The starting design is a 68-residue minibinder with three helices, modelled against holo-[acyl-carrier-protein] synthase from Actinomycetota. All structures and binding effects here are model predictions, and experiments might show something different.

Target sequence: MIRGIGVDAVDIERFRTSLGRTPSMRGRLFTEQELADVAEQVDQVRSLAARFAAREAVMKAMGLGLGAFGFHEVWVSRSTSGAPLLHVTGRAAELAVDRGITSWHLSLTHTDLVAIAYVVAE

Starting design: DEEEEISEEAKEVVKFFAEEFKRMEERGEFEDEEDREENMKFFILLAALYGGIDPDKAERYFKKLVNQ

The binder's second helix lays Phe42, Leu45, Leu46, Leu49 and Tyr50 across a largely hydrophobic target surface that includes Phe15, Met25, Phe52 and Phe71. Its first helix covers target Leu66, while Asp56 and Glu59 on its third form salt bridges with target Arg21.

Each variant is built on and compared with the template, the best design so far. Mutations are always in the binder, and target residues are marked as such.

## Variant 1

Phe42Trp, Leu46Ile and Glu59Arg alter the packing against target Met25, Arg28 and Phe71 and the salt bridge to target Arg21. The predicted effect is negative, with no reliable binding pose. Tryptophan's bulk or repulsion between the arginines could be responsible.

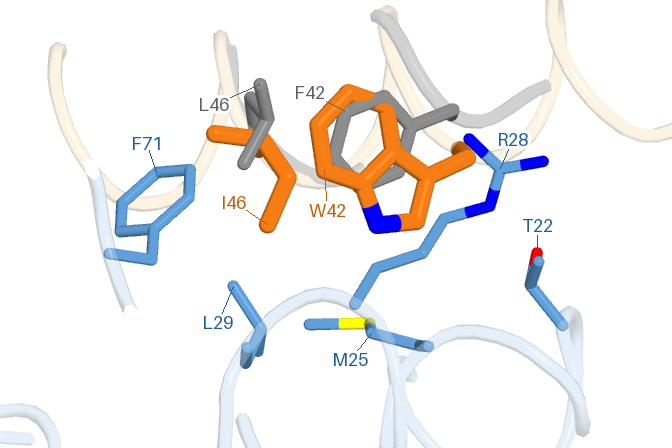
Phe42Trp and Leu46Ile near target Met25, Arg28 and Phe71, with old side chains gray, new ones orange and target residues blue. Each close-up shows one of several predicted models, with close polar atoms joined by dashes; only those that persist from model to model count as bonds in the text.

## Variant 2

Glu38Asn and Ile53Lys change residues that graze the target, and Leu49Phe changes one nestled against target Phe15, Ser18 and Phe52. The calculation disfavors the set and cannot place the binder with confidence. A ring may fit poorly at position 49.

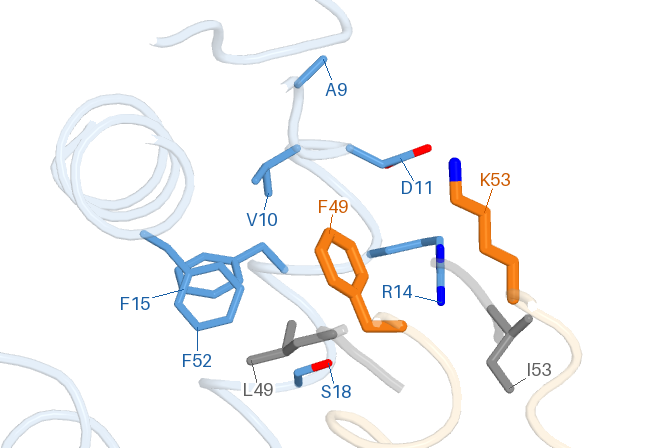
Leu49Phe and Ile53Lys beside target Arg14, Phe15, Ser18 and Phe52.

## Variant 3

Phe16Gln replaces a ring resting on target Leu66, and Leu45Pro a side chain lying on target Ser18 and Met25. The predicted effect is neutral, so the template stays. Pro45 keeps both partners, while Gln16 only brushes Leu66. A new hydrogen bond from the Lys41 backbone to target Thr22 may help offset that loss.

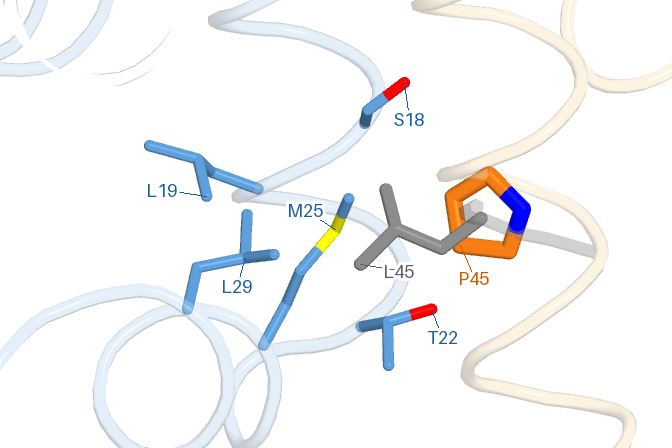
Leu45Pro near target Ser18, Thr22 and Met25.

## Variant 4

Lys41Tyr sits at the fringe by target Thr22, while Leu46Met and Leu49Ala affect contacts with target Phe71 and with target Phe15, Ser18 and Phe52, respectively. This combination is disfavored, and its pose is uncertain. Alanine probably leaves hydrophobic space unfilled.

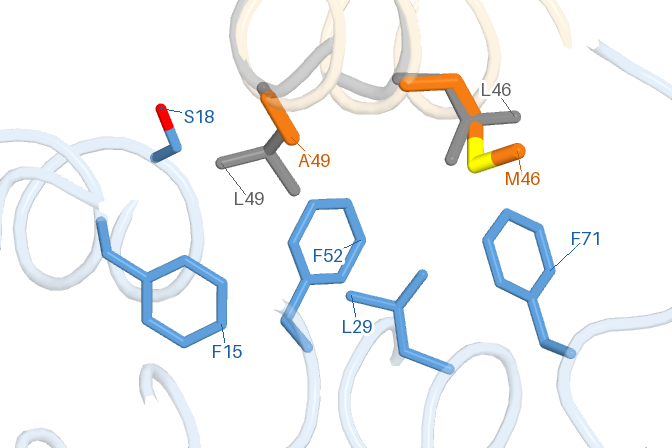
Leu46Met and Leu49Ala, overlaid on the template's pose, near target Phe15, Phe52 and Phe71.

## Variant 5

Ile53Leu changes a loop residue just within reach of target Arg14, and Pro55Val one that leans on target Arg21. The predicted effect is positive, making this the template. Leu53 remains peripheral, but Val55 adds target Ser18 to its packing, a plausible source of the gain.

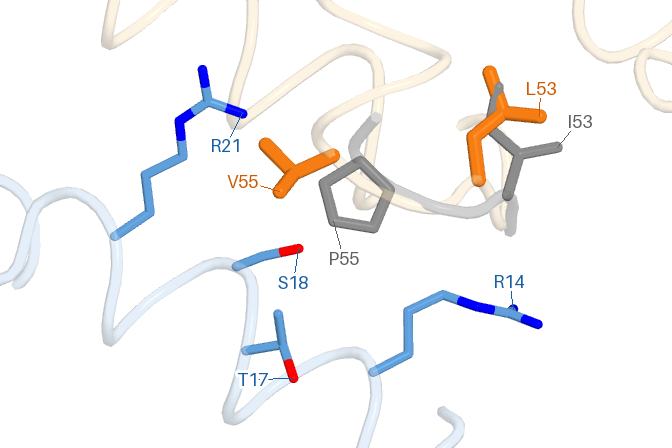
Pro55Val and Ile53Leu with target Arg14, Ser18 and Arg21.

## Variant 6

Glu12Arg lies off the interface, Lys41Asn replaces a contact with target Thr22, and Tyr50Met removes a ring touching target Phe52, Glu56, Met59, Leu66 and Phe71. The calculation favors the trio, which is carried forward.

Met50 keeps all those partners except Phe71, and its flexibility may let neighbors settle. Leu46 now reaches target Phe52 and Glu38 hydrogen-bonds to target Ser24, although Glu59 loses its salt bridge.

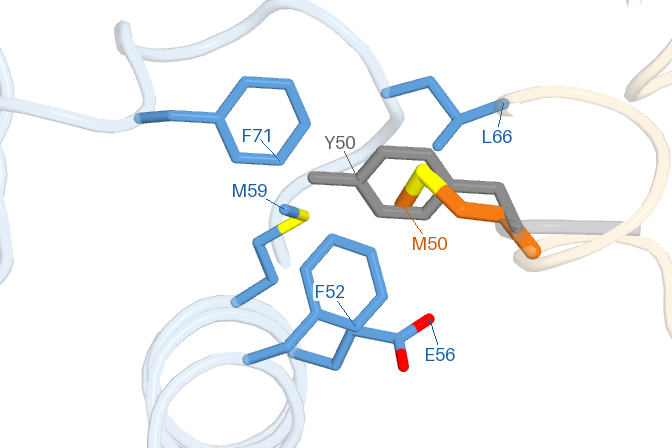
Tyr50Met among target Phe52, Glu56, Met59, Leu66 and Phe71.

## Variant 7

Phe42Leu, Leu45Asn and Leu46Val trim residues that together cover target Ser18, Arg21, Met25, Arg28, Leu29, Phe52 and Phe71. The result is disfavored. Leu42 no longer reaches Leu29, nor Val46 Phe52, and a hydrogen bond from Asn45 to target Thr22 apparently cannot make up for the thinner packing.

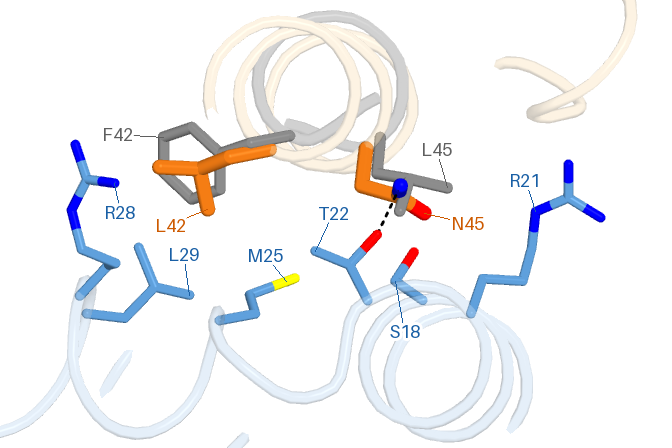
Leu45Asn and Phe42Leu facing target Thr22, Met25, Arg28 and Leu29.

## Variant 8

Leu45Phe, Leu49Met and Leu53Phe replace leucines touching, in turn, target Ser18, Arg21 and Met25; target Phe15 and Phe52; and, faintly, target Arg14. Here the predicted effect is negative. Phe45 trades Arg21 for target Phe15 and Leu29, and Met49 adds Arg14, so the contacts offer no clear explanation.

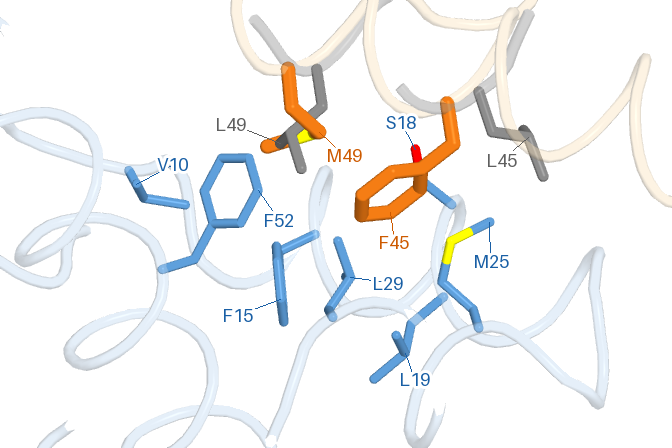
Leu45Phe and Leu49Met near target Phe15, Met25, Leu29 and Phe52.

## Variant 9

Val13Leu enlarges a contact with target Leu66. Leu45Tyr and Met50Phe put rings where the template meets target Ser18, Arg21 and Met25 and the patch around target Phe52. The calculation strongly disfavors them and yields no dependable pose. The two rings together may crowd the interface.

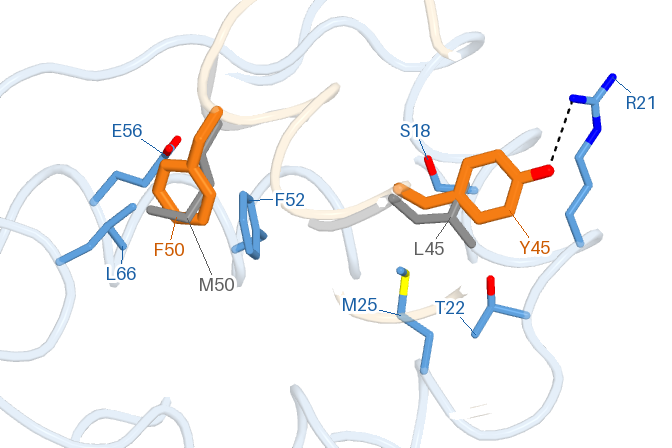
Met50Phe and Leu45Tyr near target Ser18, Met25, Phe52 and Leu66.

## Variant 10

Val13Leu returns with Phe17Val, both at positions touching target Leu66, and with Gly52Gln at the edge of target Arg14. The predicted effect is positive, and all three enter the template.

Leu13 holds Leu66 as Val17 withdraws, and Leu46 now reaches it too, suggesting useful repacking. Gln52 stays marginal, but the Ala48 backbone gains a hydrogen bond to Arg14.

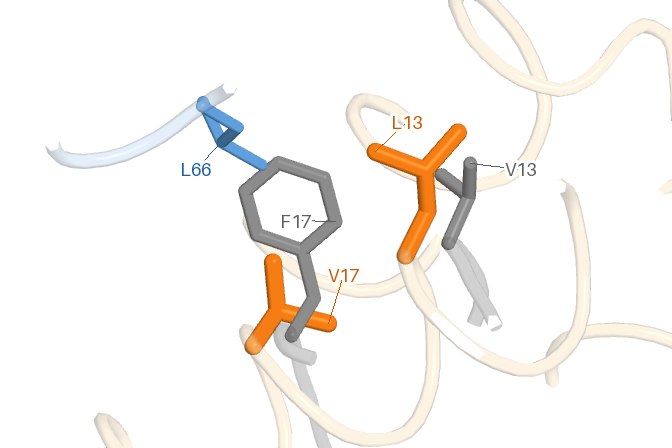
Val13Leu and Phe17Val around target Leu66.

## Variant 11

Leu13Tyr and Leu46Met both change contacts with target Leu66, and Leu46 also touches target Phe52 and Phe71. A strongly negative predicted effect follows, with no trustworthy pose. The leucines' compact, branched shape may be important here.

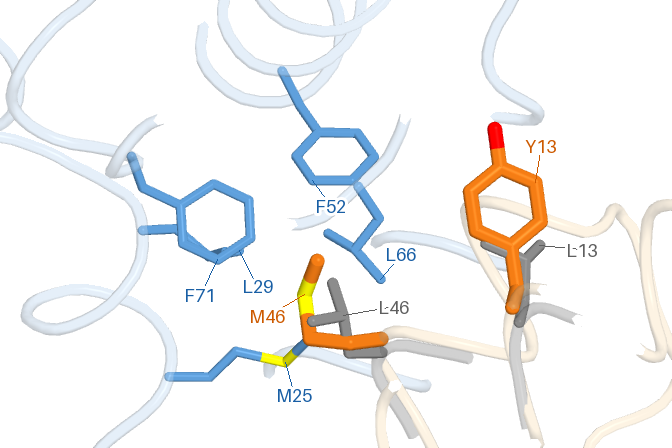
Leu46Met and Leu13Tyr near target Phe52, Leu66 and Phe71.

## Variant 12

Glu38Val removes polar bonds to target Ser24 and Arg28. Gln52Lys and Leu53Gln change the loop beside target Arg14, to which the Leu53 backbone hydrogen-bonds. The variant is disfavored by the calculation.

Lys52 forms salt bridges with target Asp8 and Glu56, but Val38 makes little contact and the backbone bonds from positions 48 and 53 to Arg14 disappear. Those losses seem to outweigh the new charge pairs.

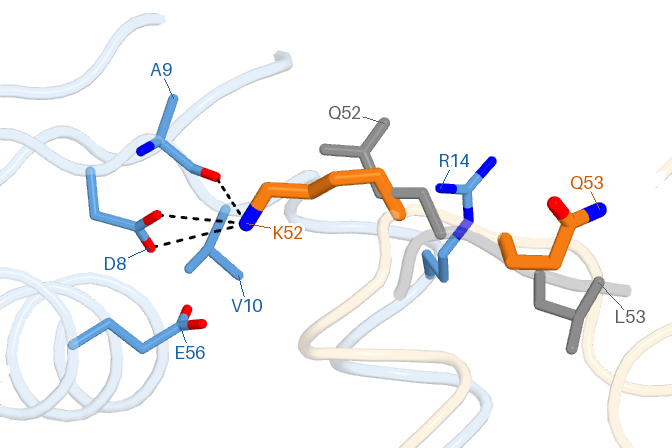
Gln52Lys and Leu53Gln with target Asp8, Ala9, Arg14 and Glu56.

## Variant 13

Leu45Gly removes a side chain lying on target Arg21, Thr22 and Met25, and Ala48Ser changes a residue whose backbone bonds to target Arg14. The calculation favors the pair, giving a new template.

Both new residues touch the target only lightly. However, the Asn41 backbone now bonds to Thr22 and Glu59 regains its salt bridge with Arg21. Glycine usually costs helix stability, but here it may let the helix sit closer.

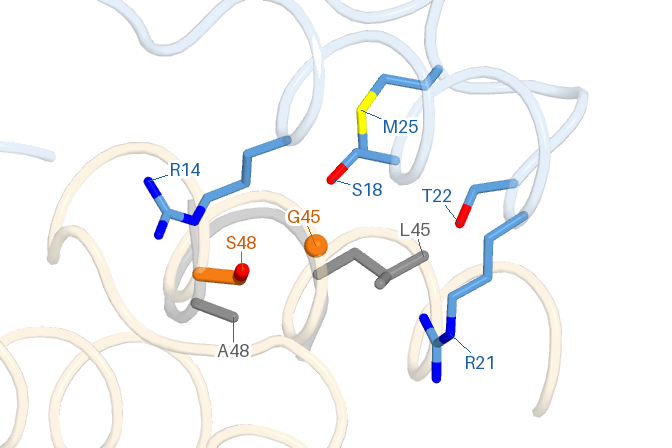
Leu45Gly and Ala48Ser opposite target Arg14, Ser18, Arg21 and Met25.

## Variant 14

Phe16Tyr changes the ring on target Leu66 and Gly67, while Leu46Phe and Leu49Ala redistribute bulk on either side of their shared partner, target Phe52. The predicted effect is strongly negative.

Tyr16 bonds to the Leu66 backbone and Phe46 reaches target Leu29, but Ala49 loses target Arg14 and Ser18, and Leu13 leaves Leu66. Extra bulk at 46 probably cannot compensate for a gap at 49.

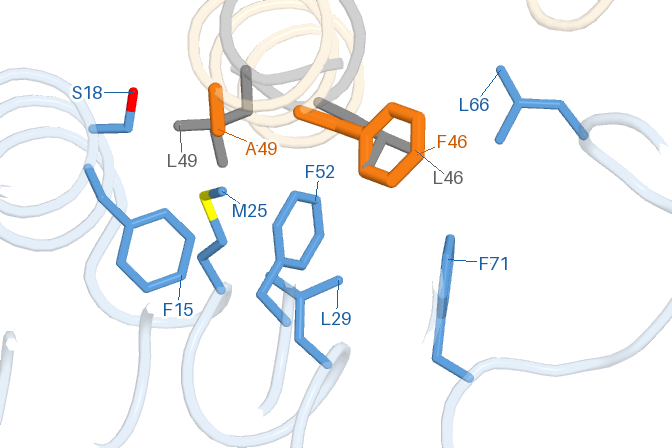
Leu46Phe and Leu49Ala against target Phe15, Leu29, Phe52 and Phe71.

## Variant 15

Val17Met and Ser48Phe enlarge residues that skim target Leu66 and Arg14, respectively. The pair is strongly disfavored. Met17 engages Leu66, and Phe48 spreads over target Arg14, Thr17 and Ser18, while Leu49 loses Arg14. The contacts hardly explain so large a drop, though a ring may suit this polar rim poorly.

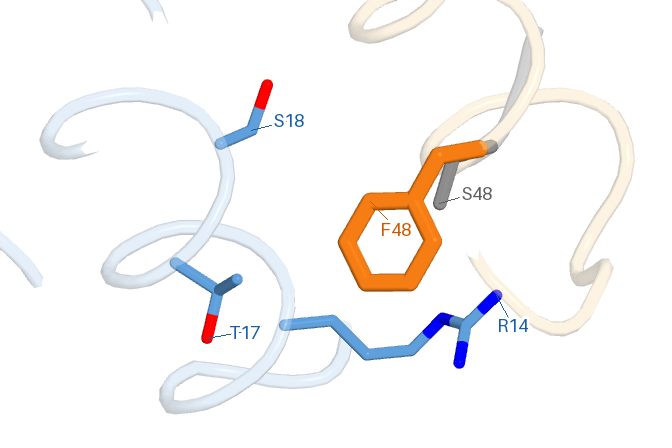
Ser48Phe beside target Arg14, Thr17 and Ser18.

## Variant 16

Leu13Tyr and Phe16Gln replace residues covering target Leu66, and Asn39Met replaces a hydrogen-bond partner of target Arg28. For this set the predicted effect is negative. Tyr13 has no lasting contact, Gln16 scarcely meets Leu66, and Met39 merely rests on Arg28. Met50 also loses target Phe52. Uncovering Leu66 and giving up the hydrogen bond may both contribute.

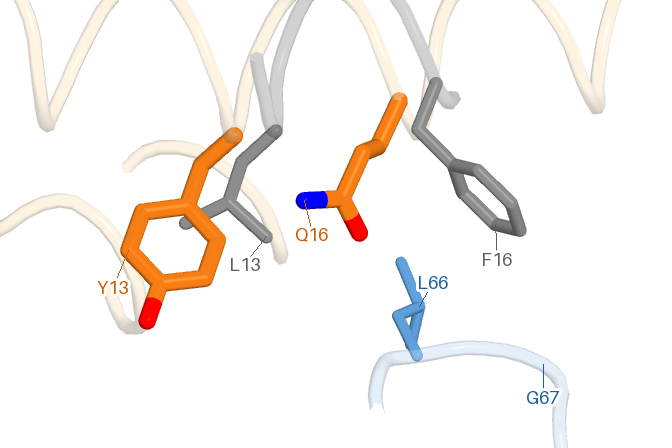
Phe16Gln and Leu13Tyr near target Leu66 and Gly67.

## Variant 17

Glu3Phe is away from the target, Leu49Ile reshapes the contact with target Arg14, Phe15, Ser18 and Phe52, and Leu53Ile restores the original loop residue near Arg14. The variant is favored and becomes the template.

Ile49 keeps all but Arg14, which now bonds to the Ile53 backbone, while Phe3 makes no stable contact. Isoleucine may preserve the hydrophobic fit while leaving room for that bond.

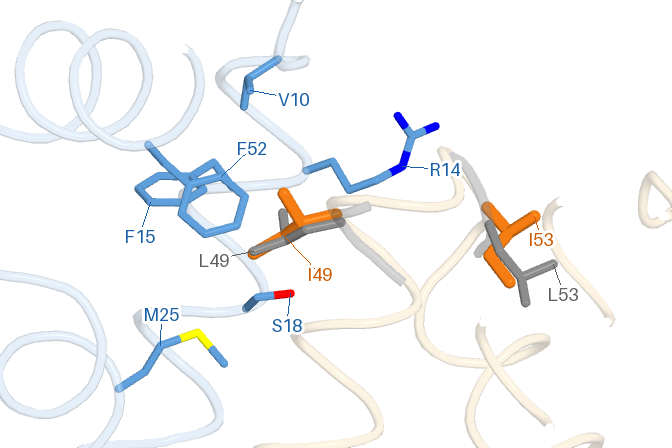
Leu49Ile and Leu53Ile with target Arg14, Phe15, Ser18 and Phe52.

## Variant 18

Phe42Leu shrinks the residue on target Met25, Arg28 and Leu29, and Ile49Phe enlarges the one on target Phe15, Ser18 and Phe52. The calculation strongly disfavors this exchange, and no convincing pose emerges. Each substitution echoes an earlier setback, so either could be responsible.

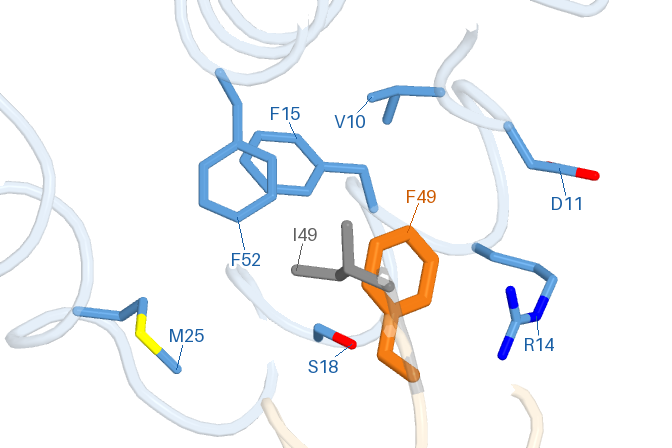
Ile49Phe near target Phe15, Ser18 and Phe52.

## The resulting design

Variant 17 is the best overall, strongly favored over the start and with a confidently predicted interface. It accumulates the mutations of variants 5, 6, 10, 13 and 17, with position 53 back at isoleucine.

Final design: DEFEEISEEAKRLVKFVAEEFKRMEERGEFEDEEDREENMNFFIGLASIMGQIDVDKAERYFKKLVNQ

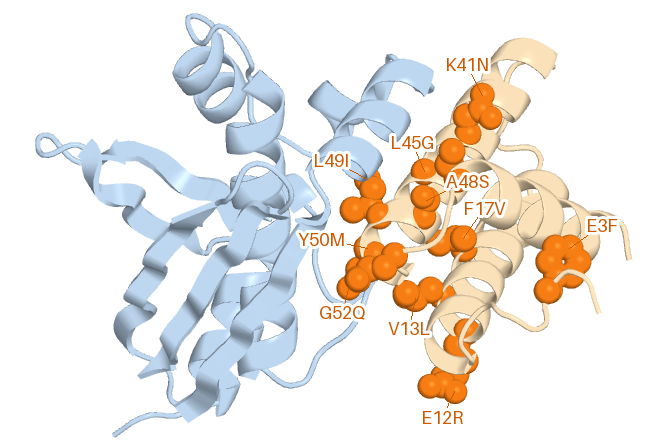
The final complex, with the target pale blue, the binder pale orange and side chains that differ from the start as orange spheres.

## What the predictions favor

Because mutations come in groups, preferences at single positions are inferences. The predictions favor a hydrophobic core on the second helix: phenylalanine at 42 over target Met25, Arg28 and Leu29, leucine at 46 against target Phe52, Leu66 and Phe71, a branched, medium-sized side chain at 49 against target Phe15 and Phe52, and flexible methionine at 50. Phe16 covers target Leu66. Small residues suit 45 and 48, and in the final model the Gly45 backbone bonds to target Ser18.

Polar contacts surround this core. Glu38 bonds to target Ser24, Asn39 to target Arg28, and the backbones of Asn41 and Ile53 to target Thr22 and Arg14. Val55 and Glu59 meet target Arg21 through packing and a salt bridge.

The predictions argue against replacing Phe42 or Leu46, alanine at 49, and aromatic rings at 13, 45, 48 or 49. Added bulk or new salt bridges are not enough when they come at the expense of the existing fit.